# Substitutions in a minibinder against Synechococcales flavodoxin

The binder covers a surface of Synechococcales flavodoxin made mostly of loops, with small contributions from helices and a strand. The patch offers exposed backbone groups, small polar side chains, several acidic residues and a few aromatic rings.

Target sequence: MKFTIVFASATGHTEDIAERLDQLLPDSELKELSDLQDIKDIEGCEALICCTPTWNTGSDVKRSGTAWDEHIEQIPTLNCSGKPVAIVGLGDSAAFSKFFCDAMEELYTAFQKAGGKSIGHVSGEDYIFDDSKSMINGMFCGLPIDEDNESEKTQDRLESWCKTILEESNQ

Starting binder, 72 residues: SGYEVKLEKRADNEYVIKVKKGRKAANIILYEISEEKAKKIANEIREIGPTSLEEIIAIVKEYHVKFSVVHG

Co-folded model of the target and the binder:
Amino acid sequence: MKFTIVFASATGHTEDIAERLDQLLPDSELKELSDLQDIKDIEGCEALICCTPTWNTGSDVKRSGTAWDEHIEQIPTLNCSGKPVAIVGLGDSAAFSKFFCDAMEELYTAFQKAGGKSIGHVSGEDYIFDDSKSMINGMFCGLPIDEDNESEKTQDRLESWCKTILEESNQ
Amino acid sequence: SGYEVKLEKRADNEYVIKVKKGRKAANIILYEISEEKAKKIANEIREIGPTSLEEIIAIVKEYHVKFSVVHG
């Protein structure tokens, strides 16, 4: 299964994670979202990994200031039927514990409407946080990454998750 | 030591305060705001010298401006 990794980064952590995923997967390509001429180009990929910062942080406005803002409303209109879609989201479980990785839920919902097959859901057991919109039916709808408070766990989380999504994408 | 603070213009009446302390970083996007007021907010953050993102956000909230906070 060949994964296309798409990302947009606000403070640099999302880009770092996307690059590390590209190194871990045996057959992947890495694309910065702002470099795409048309978001519809992702309809042609075999499987997707979406890497995102977080922007629902208790503030008045829920905008990231990244290329995700420009595409989020168009994604539901794409044809992703049968396509595996996995999400990685940055969060800060200390500073934004009540909104932990909430941006993942917005992408999850958008790609579900496009007909995507959501994969790479993660147990909340290994995380400490107060609340998250990304908890759906008892699981995170993607992989939370917390570089600010738990950076020592990141490599193991990425490695384990890559194995999981490769297995799930072959089902 | 506190957060390093940079102010950048995004568009007419729209500015970003970029704050960084080691690995901790956030972009605070200010909407519908003048350059003068955006500079005032950035300077107050520098003068107060907050040591957490929560304190920075509290400072911004006191100005009653539309804003978003982005991490990652």
């Amino acid at each position: 299964m060949k994964f296309t990794i798409v990302f947009a980064s606000a403070t640099g952590h999302t880009e770092d994670i996307a690059e590390r995923l590209d190194q871990l997967l045996p057959d992947s390509e890495l694309k910065e979202l702002s470099d795409l001429q048309d978001i519809k180009d992702i309809e042609g990929c075999e499987a997707l990994i979406c890497c995102t910062p977080t922007w629902n942080t208790g503030s008045d406005v829920k905008r990231s200031g990244t290329a995700w803002d420009e595409h989020i409303e168009q994604i539901p209109t794409l044809n992703c039927s049968g396509k595996p879609v996995a999400i990685v989201g940055l969060g800060d479980s200390a500073a934004f514990s009540k909104f932990f990785c909430d941006a993942m839920e917005e992408l999850y919902t958008a790609f579900q409407k496009a007909g995507g097959k959501s994969i790479g859901h993660v147990s909340g057991e290994d995380y400490i946080f107060d609340d998250s919109k990304s908890m759906i039916n008892g699981m995170f709808c993607g992989l939370p990454i917390d570089e600010d408070n738990e950076s020592e766990k990141t490599q193991d989380r990425l490695e384990s998750w890559c194995k999981t999504i490769l297995e799930e994408s072959n089902q | 030591s506190g957060y390093e603070v940079k102010l950048e213009k995004r568009a007419d009446n729209e500015y970003v305060i970029k704050v960084k302390k080691g690995r901790k970083a956030a972009n605070i996007i200010l909407y519908e705001i003048s350059e003068e007021k955006a500079k005032k907010i950035a300077n107050e953050i520098r003068e107060i010298g907050p040591t957490s993102l929560e304190e920075i956000i509290a400072i911004v909230k006191e100005y009653h401006v539309k804003f978003s906070v982005v991490h990652g």

Initially, the binder's fourth strand and tail, residues 67 to 72, run from the target loop around Val61 to target His13 and Thr14. Its third strand and second helix supply most of the flanking contacts.

All structures here are computer models, and all effects on binding are predicted from them rather than measured. Each step alters the incumbent, the best binder so far, and is compared with it.

## Step 1: arginine 10 to asparagine, serine 68 to phenylalanine

With Asn10 and Phe68, predicted binding is weaker. The original arginine and serine hydrogen-bond to the target backbone at Gly65 and Arg63, respectively. The variant cannot be placed reliably on the target, so its contacts are unknown, and the starting design stays.

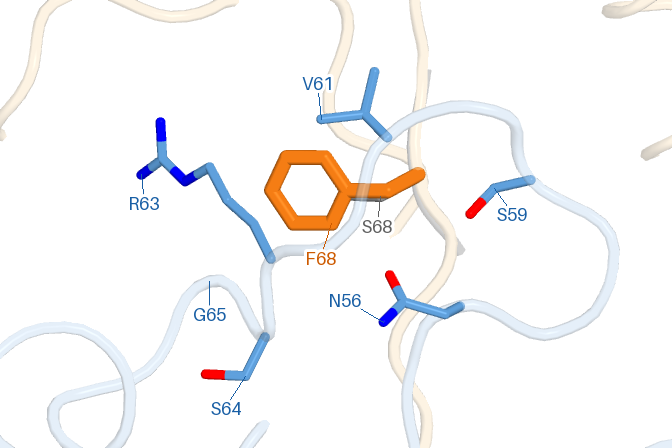
Serine 68 to phenylalanine near target Val61, Arg63 and Ser64, with the old side chain gray, the new one orange and target residues blue. Only one of the repeated predictions is pictured each time, with dashes for its possible hydrogen bonds; the description keeps to bonds found in a majority of the models.

## Step 2: alanine 26 to threonine

Threonine at 26 leaves predicted binding about the same and is not kept. Like alanine, it only grazes target Thr11. Elsewhere, binder Lys24 loses its polar links to target Asp92 and Asn149, at no evident net cost.

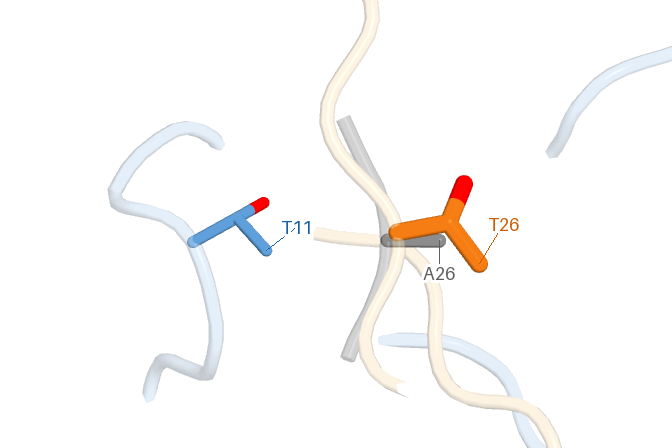
Alanine 26 to threonine beside target Thr11.

## Step 3: phenylalanine 67 to tyrosine

Tyrosine at 67 is predicted to strengthen binding greatly, making this variant the incumbent. Both residues rest against target Ser59 and Asp60 and pair with the backbone of Asp60 and Val61. Binder Arg23 gains contact with target Ser151, while binder Lys24 loses its salt bridge. The added hydroxyl may suit this polar loop, but the contacts do not explain so large a gain.

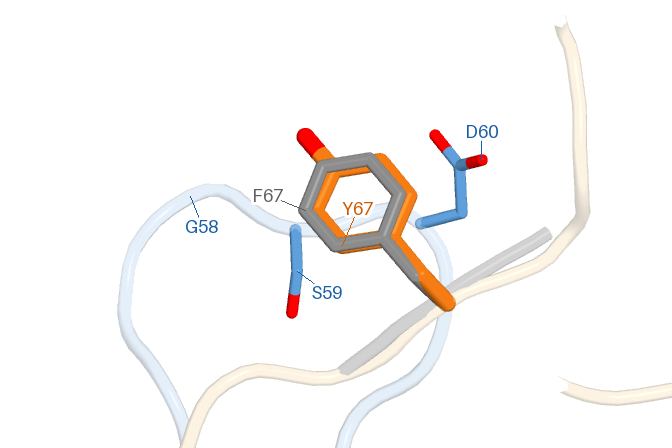
Phenylalanine 67 to tyrosine with target Gly58, Ser59 and Asp60.

## Step 4: alanine 25 to leucine

The modelled interface deteriorates sharply with Leu25, which is dropped. This third-strand position still touches target Thr11, but binder Arg23 loses target His13 and Ser151, and binder Ile57 leaves target Phe96. The bulkier side chain may shift how the binder sits.

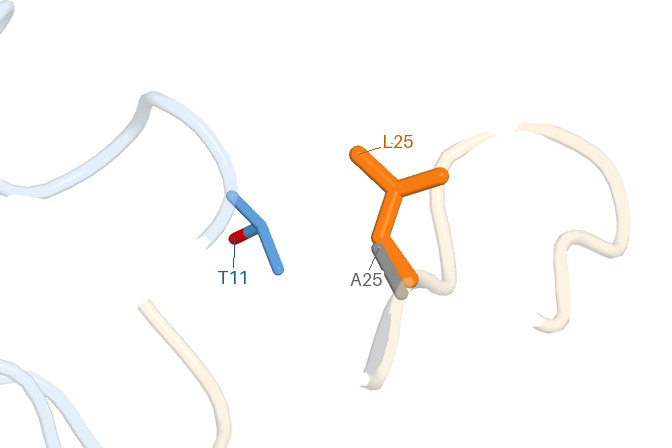
Alanine 25 to leucine beside target Thr11.

## Step 5: valine 70 to methionine, histidine 71 to phenylalanine

Together, Met70 and Phe71 make predicted binding much weaker, and the incumbent stands. Binder Val70 nestles among target Ala10, Pro53, Trp55 and Ser64, whereas methionine reaches only Ser64. Phenylalanine keeps the histidine's contacts, which points suspicion at position 70, although neither substitution is isolated.

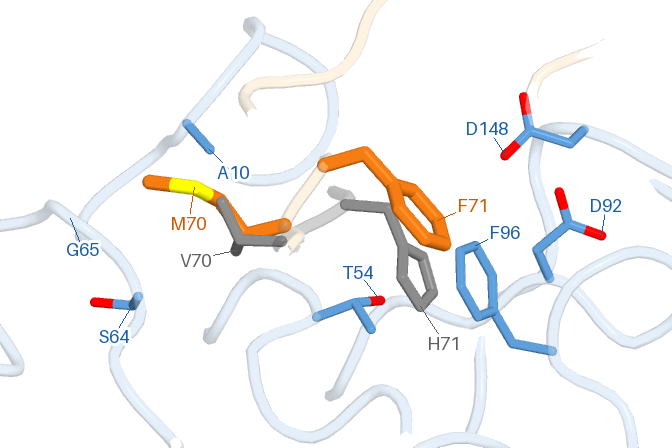
Valine 70 to methionine and histidine 71 to phenylalanine among target Ala10, Thr54, Ser64 and Phe96.

## Step 6: tyrosine 31 to glutamine, valine 70 to asparagine

Gln31 with Asn70 is expected to reduce affinity greatly, so neither is retained. Glutamine only brushes target Val61, against which the third-strand tyrosine lay. Asparagine hydrogen-bonds to the backbone of target Ser64 but gives up Pro53 and Trp55. Lost nonpolar contact at both sites plausibly outweighs the new bond.

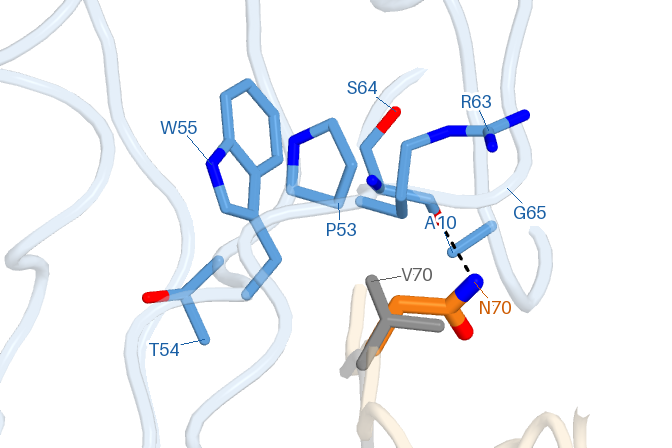
Valine 70 to asparagine with target Ala10, Pro53, Trp55 and Ser64.

## Step 7: arginine 10 to lysine, tyrosine 67 to phenylalanine

The modelled interaction gets weaker with Lys10 and Phe67, and the pair is set aside. Lysine preserves the hydrogen bond to target Gly65, though not the packing. Phenylalanine loses the backbone pairing with target Asp60 and Val61, consistent with the preference for tyrosine in step 3.

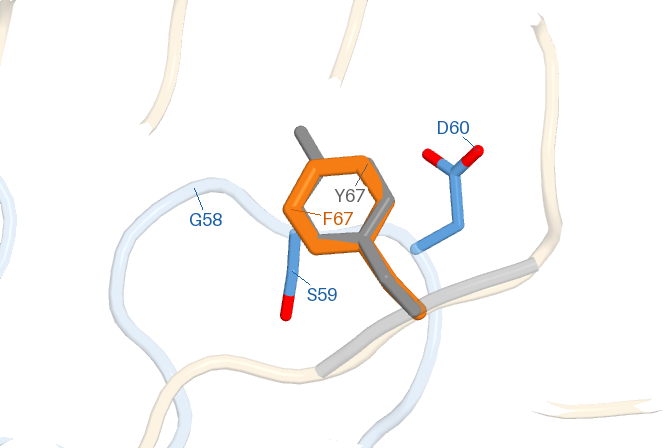
Tyrosine 67 to phenylalanine near target Gly58, Ser59 and Asp60.

## Step 8: arginine 10 to lysine, histidine 71 to valine

Predicted binding is stronger with Lys10 and Val71, and both carry forward. Lysine matches arginine's contacts with target Gly65. In the tail, valine keeps the backbone bond to target Thr54 and still meets Gly91 and Phe96, while shedding packing against Thr54 and Asp92. A compact nonpolar group may fit better beside the aromatic ring, but the credit belongs to the pair.

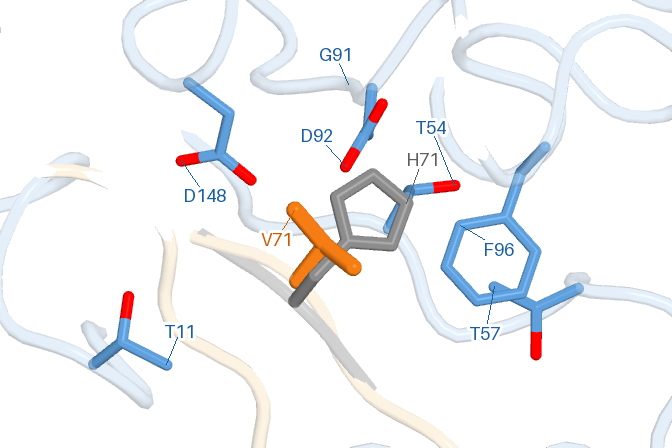
Histidine 71 to valine among target Thr54, Gly91, Asp92 and Phe96.

## Step 9: lysine 24 to asparagine, valine 70 to tyrosine

Combining Asn24 and Tyr70 is predicted to weaken binding severely, leaving the incumbent in place. Beforehand, the lysine contacts target Asp148 and Asn149, and the valine target Ala10, Pro53 and Ser64. Tyrosine may be too large for that niche, but no dependable model of the complex is available to show it.

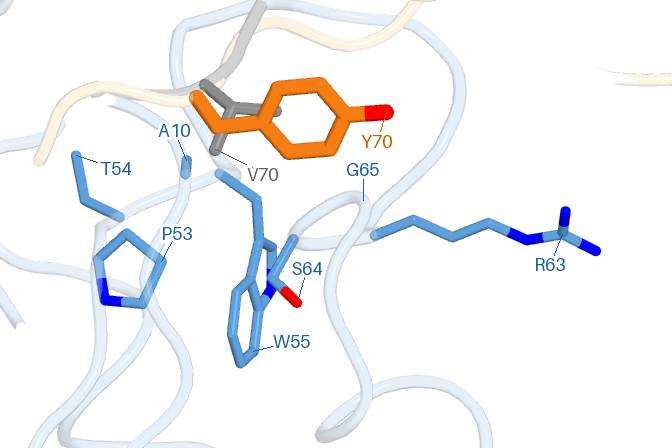
Valine 70 to tyrosine near target Ala10, Pro53 and Ser64.

## Step 10: arginine 23 to glutamine

With Gln23, the modelled interaction is essentially unchanged, and arginine stays. This loop position loses its salt bridge to target Glu147 and its contact with Ser151 but keeps its backbone bond to His13. Those side-chain contacts therefore seem to contribute little.

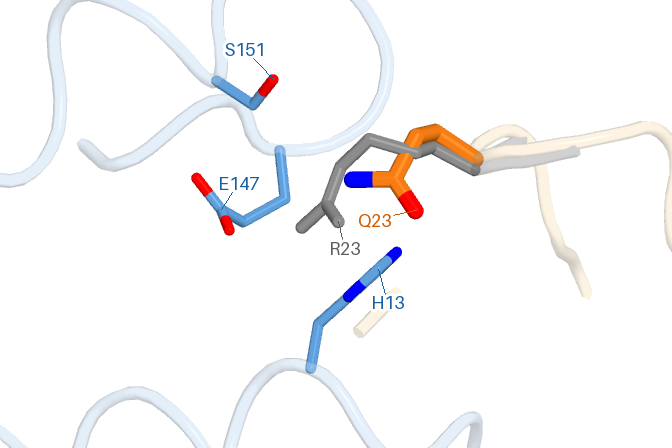
Arginine 23 to glutamine with target His13, Glu147 and Ser151.

## Step 11: alanine 25 to tyrosine

Tyrosine at 25 is expected to reduce affinity and is not adopted. It keeps target Thr11, reaches His13 and bonds through its backbone to Asp148. However, binder Gly72 loses its backbone bond to target His13, suggesting that the extra contacts come at the tail's expense.

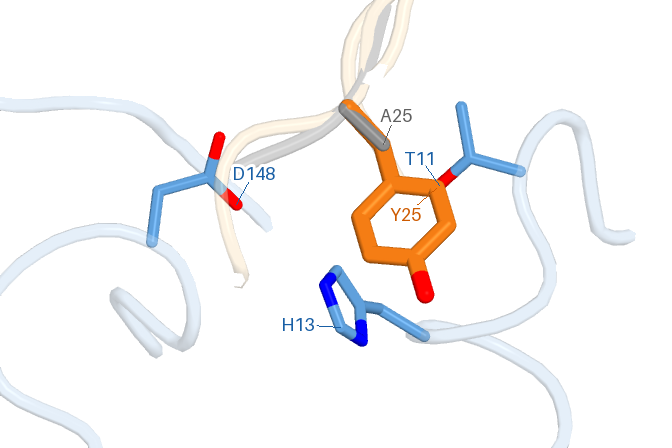
Alanine 25 to tyrosine beside target Thr11, His13 and Asp148.

## Step 12: lysine 24 to phenylalanine, alanine 25 to leucine

Predicted binding is far weaker with Phe24 and Leu25, and both are discarded. Phenylalanine cannot make lysine's hydrogen bond to target Asn149. Leucine adds contact with target His13, while binder Tyr67 parts from target Asp60 and binder Ile57 from target Phe96. Given step 4, leucine alone could account for the decline.

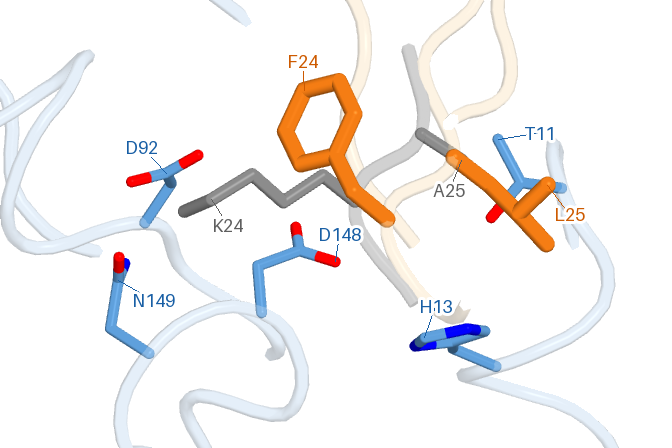
Lysine 24 to phenylalanine and alanine 25 to leucine near target Thr11, His13, Asp148 and Asn149.

## Step 13: arginine 23 to methionine, valine 70 to methionine

The modelled interface deteriorates with methionine at both 23 and 70, so the incumbent holds. Binder Met23 trades target Glu147 and Ser151 for packing against His13. Binder Met70 touches target Trp55 and Ser64 but, as in step 5, misses Ala10 and Pro53. Since position 23 tolerates glutamine, position 70 is the likelier cause.

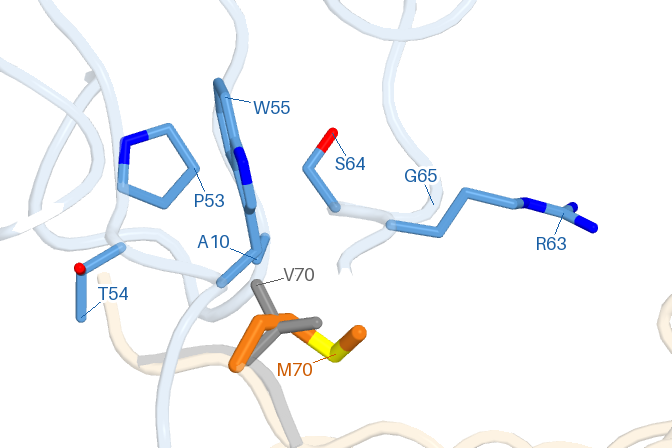
Valine 70 to methionine among target Ala10, Pro53, Trp55 and Ser64.

## Step 14: lysine 24 to histidine, alanine 26 to tyrosine

His24 with Tyr26 is expected to enhance affinity, and the variant becomes the incumbent. Where alanine hardly reached the target, tyrosine hydrogen-bonds to target Asp92 and leans on Phe96, which binder Ile57 no longer touches. Histidine bonds to target Asp148 in place of lysine's bond to Asn149. A hydroxyl-bearing ring seems well matched to neighbouring acidic and aromatic groups, though histidine may share the credit.

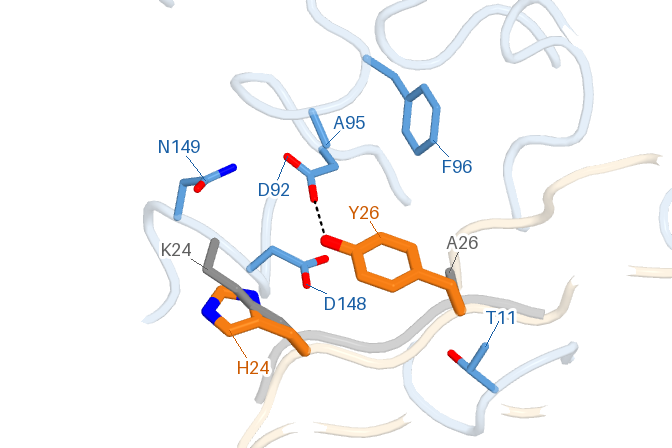
Lysine 24 to histidine and alanine 26 to tyrosine with target Asp92, Phe96, Asp148 and Asn149.

## Step 15: lysine 66 to asparagine, valine 71 to histidine

With Asn66 and His71, the modelled interaction gets much weaker, and neither is kept. The shorter loop residue at 66 almost loses target Val61. Histidine retains valine's contacts and adds a hydrogen bond to target Asp148, but binder Arg23 loses its backbone bond to target His13. Either substitution could be responsible.

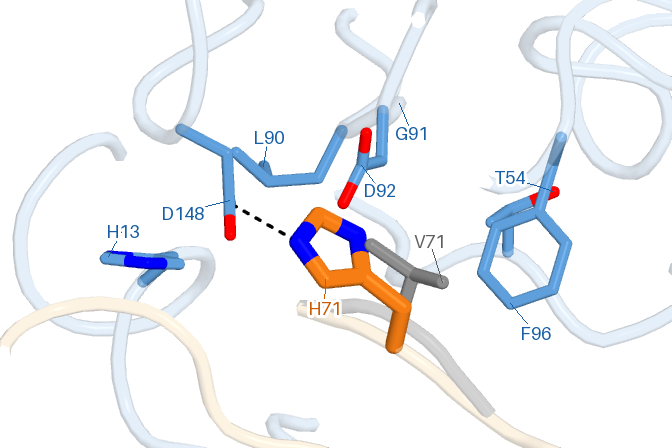
Valine 71 to histidine near target Thr54, Asp92, Phe96 and Asp148.

## Step 16: tyrosine 67 to phenylalanine, glycine 72 to alanine

Phe67 with Ala72 is predicted to weaken binding greatly, and the incumbent remains. Phenylalanine again loses the backbone pairing with target Asp60 and Val61. The terminal alanine touches target Leu90 and rearranges the backbone bonds, gaining target Ala10 and losing His13. Its effect cannot be separated from that of removing the tyrosine.

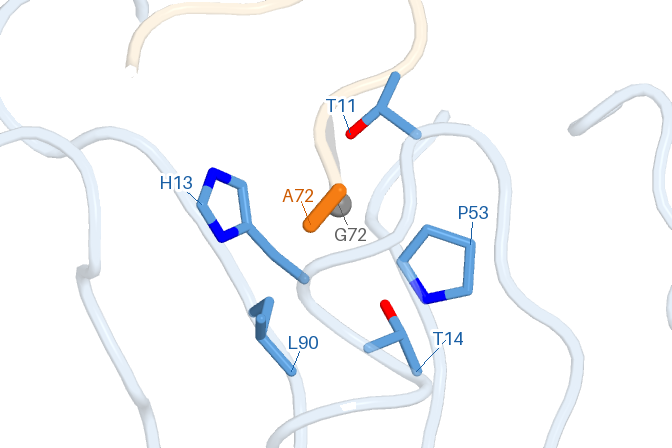
Glycine 72 to alanine among target Thr11, His13, Thr14 and Leu90.

## The resulting design

The best design overall is the incumbent from step 14: SGYEVKLEKKADNEYVIKVKKGRHAYNIILYEISEEKAKKIANEIREIGPTSLEEIIAIVKEYHVKYSVVVG

It carries arginine 10 to lysine, lysine 24 to histidine, alanine 26 to tyrosine, phenylalanine 67 to tyrosine and histidine 71 to valine. Its predicted binding is far stronger than the starting design's, and its interface is modelled with confidence.

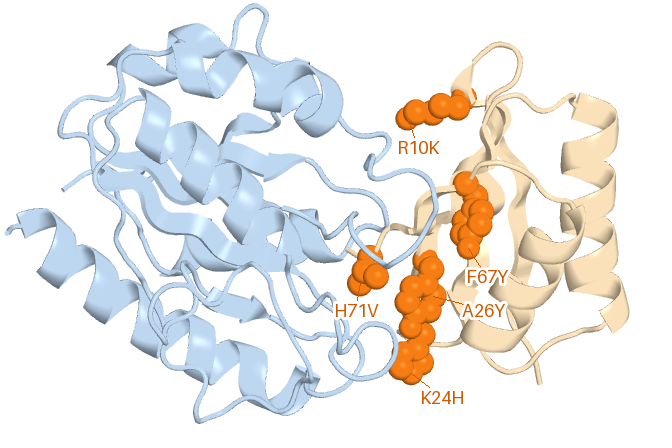
The whole final complex, with the target pale blue, the binder pale orange and side chains that differ from the start as orange spheres.

## What this target wants from a binder

The predictions favor a strand and tail, binder residues 67 to 72, whose backbone hydrogen-bonds along the target's loops and ends with glycine against target Ser9, Thr11, His13 and Thr14. Tyrosine at 67, beside target Ser59 and Asp60, is the only gain shown by a single substitution. Paired substitutions suggest compact nonpolar side chains at 70 and 71, with one valine against target Ala10 and Pro53 and the other against target Gly91 and Phe96.

On the binder's third strand, the models favor alanine at 25, flanked by histidine and tyrosine that hydrogen-bond to target Asp148 and Asp92. The salt bridge from binder position 23 appears dispensable.

The predictions argue against leucine or tyrosine at 25 and phenylalanine at 67. Long, aromatic or polar replacements at 70 also look unfavorable, though each comes with a second substitution. An added contact often fails to improve predicted binding when existing backbone hydrogen bonds are lost along with it.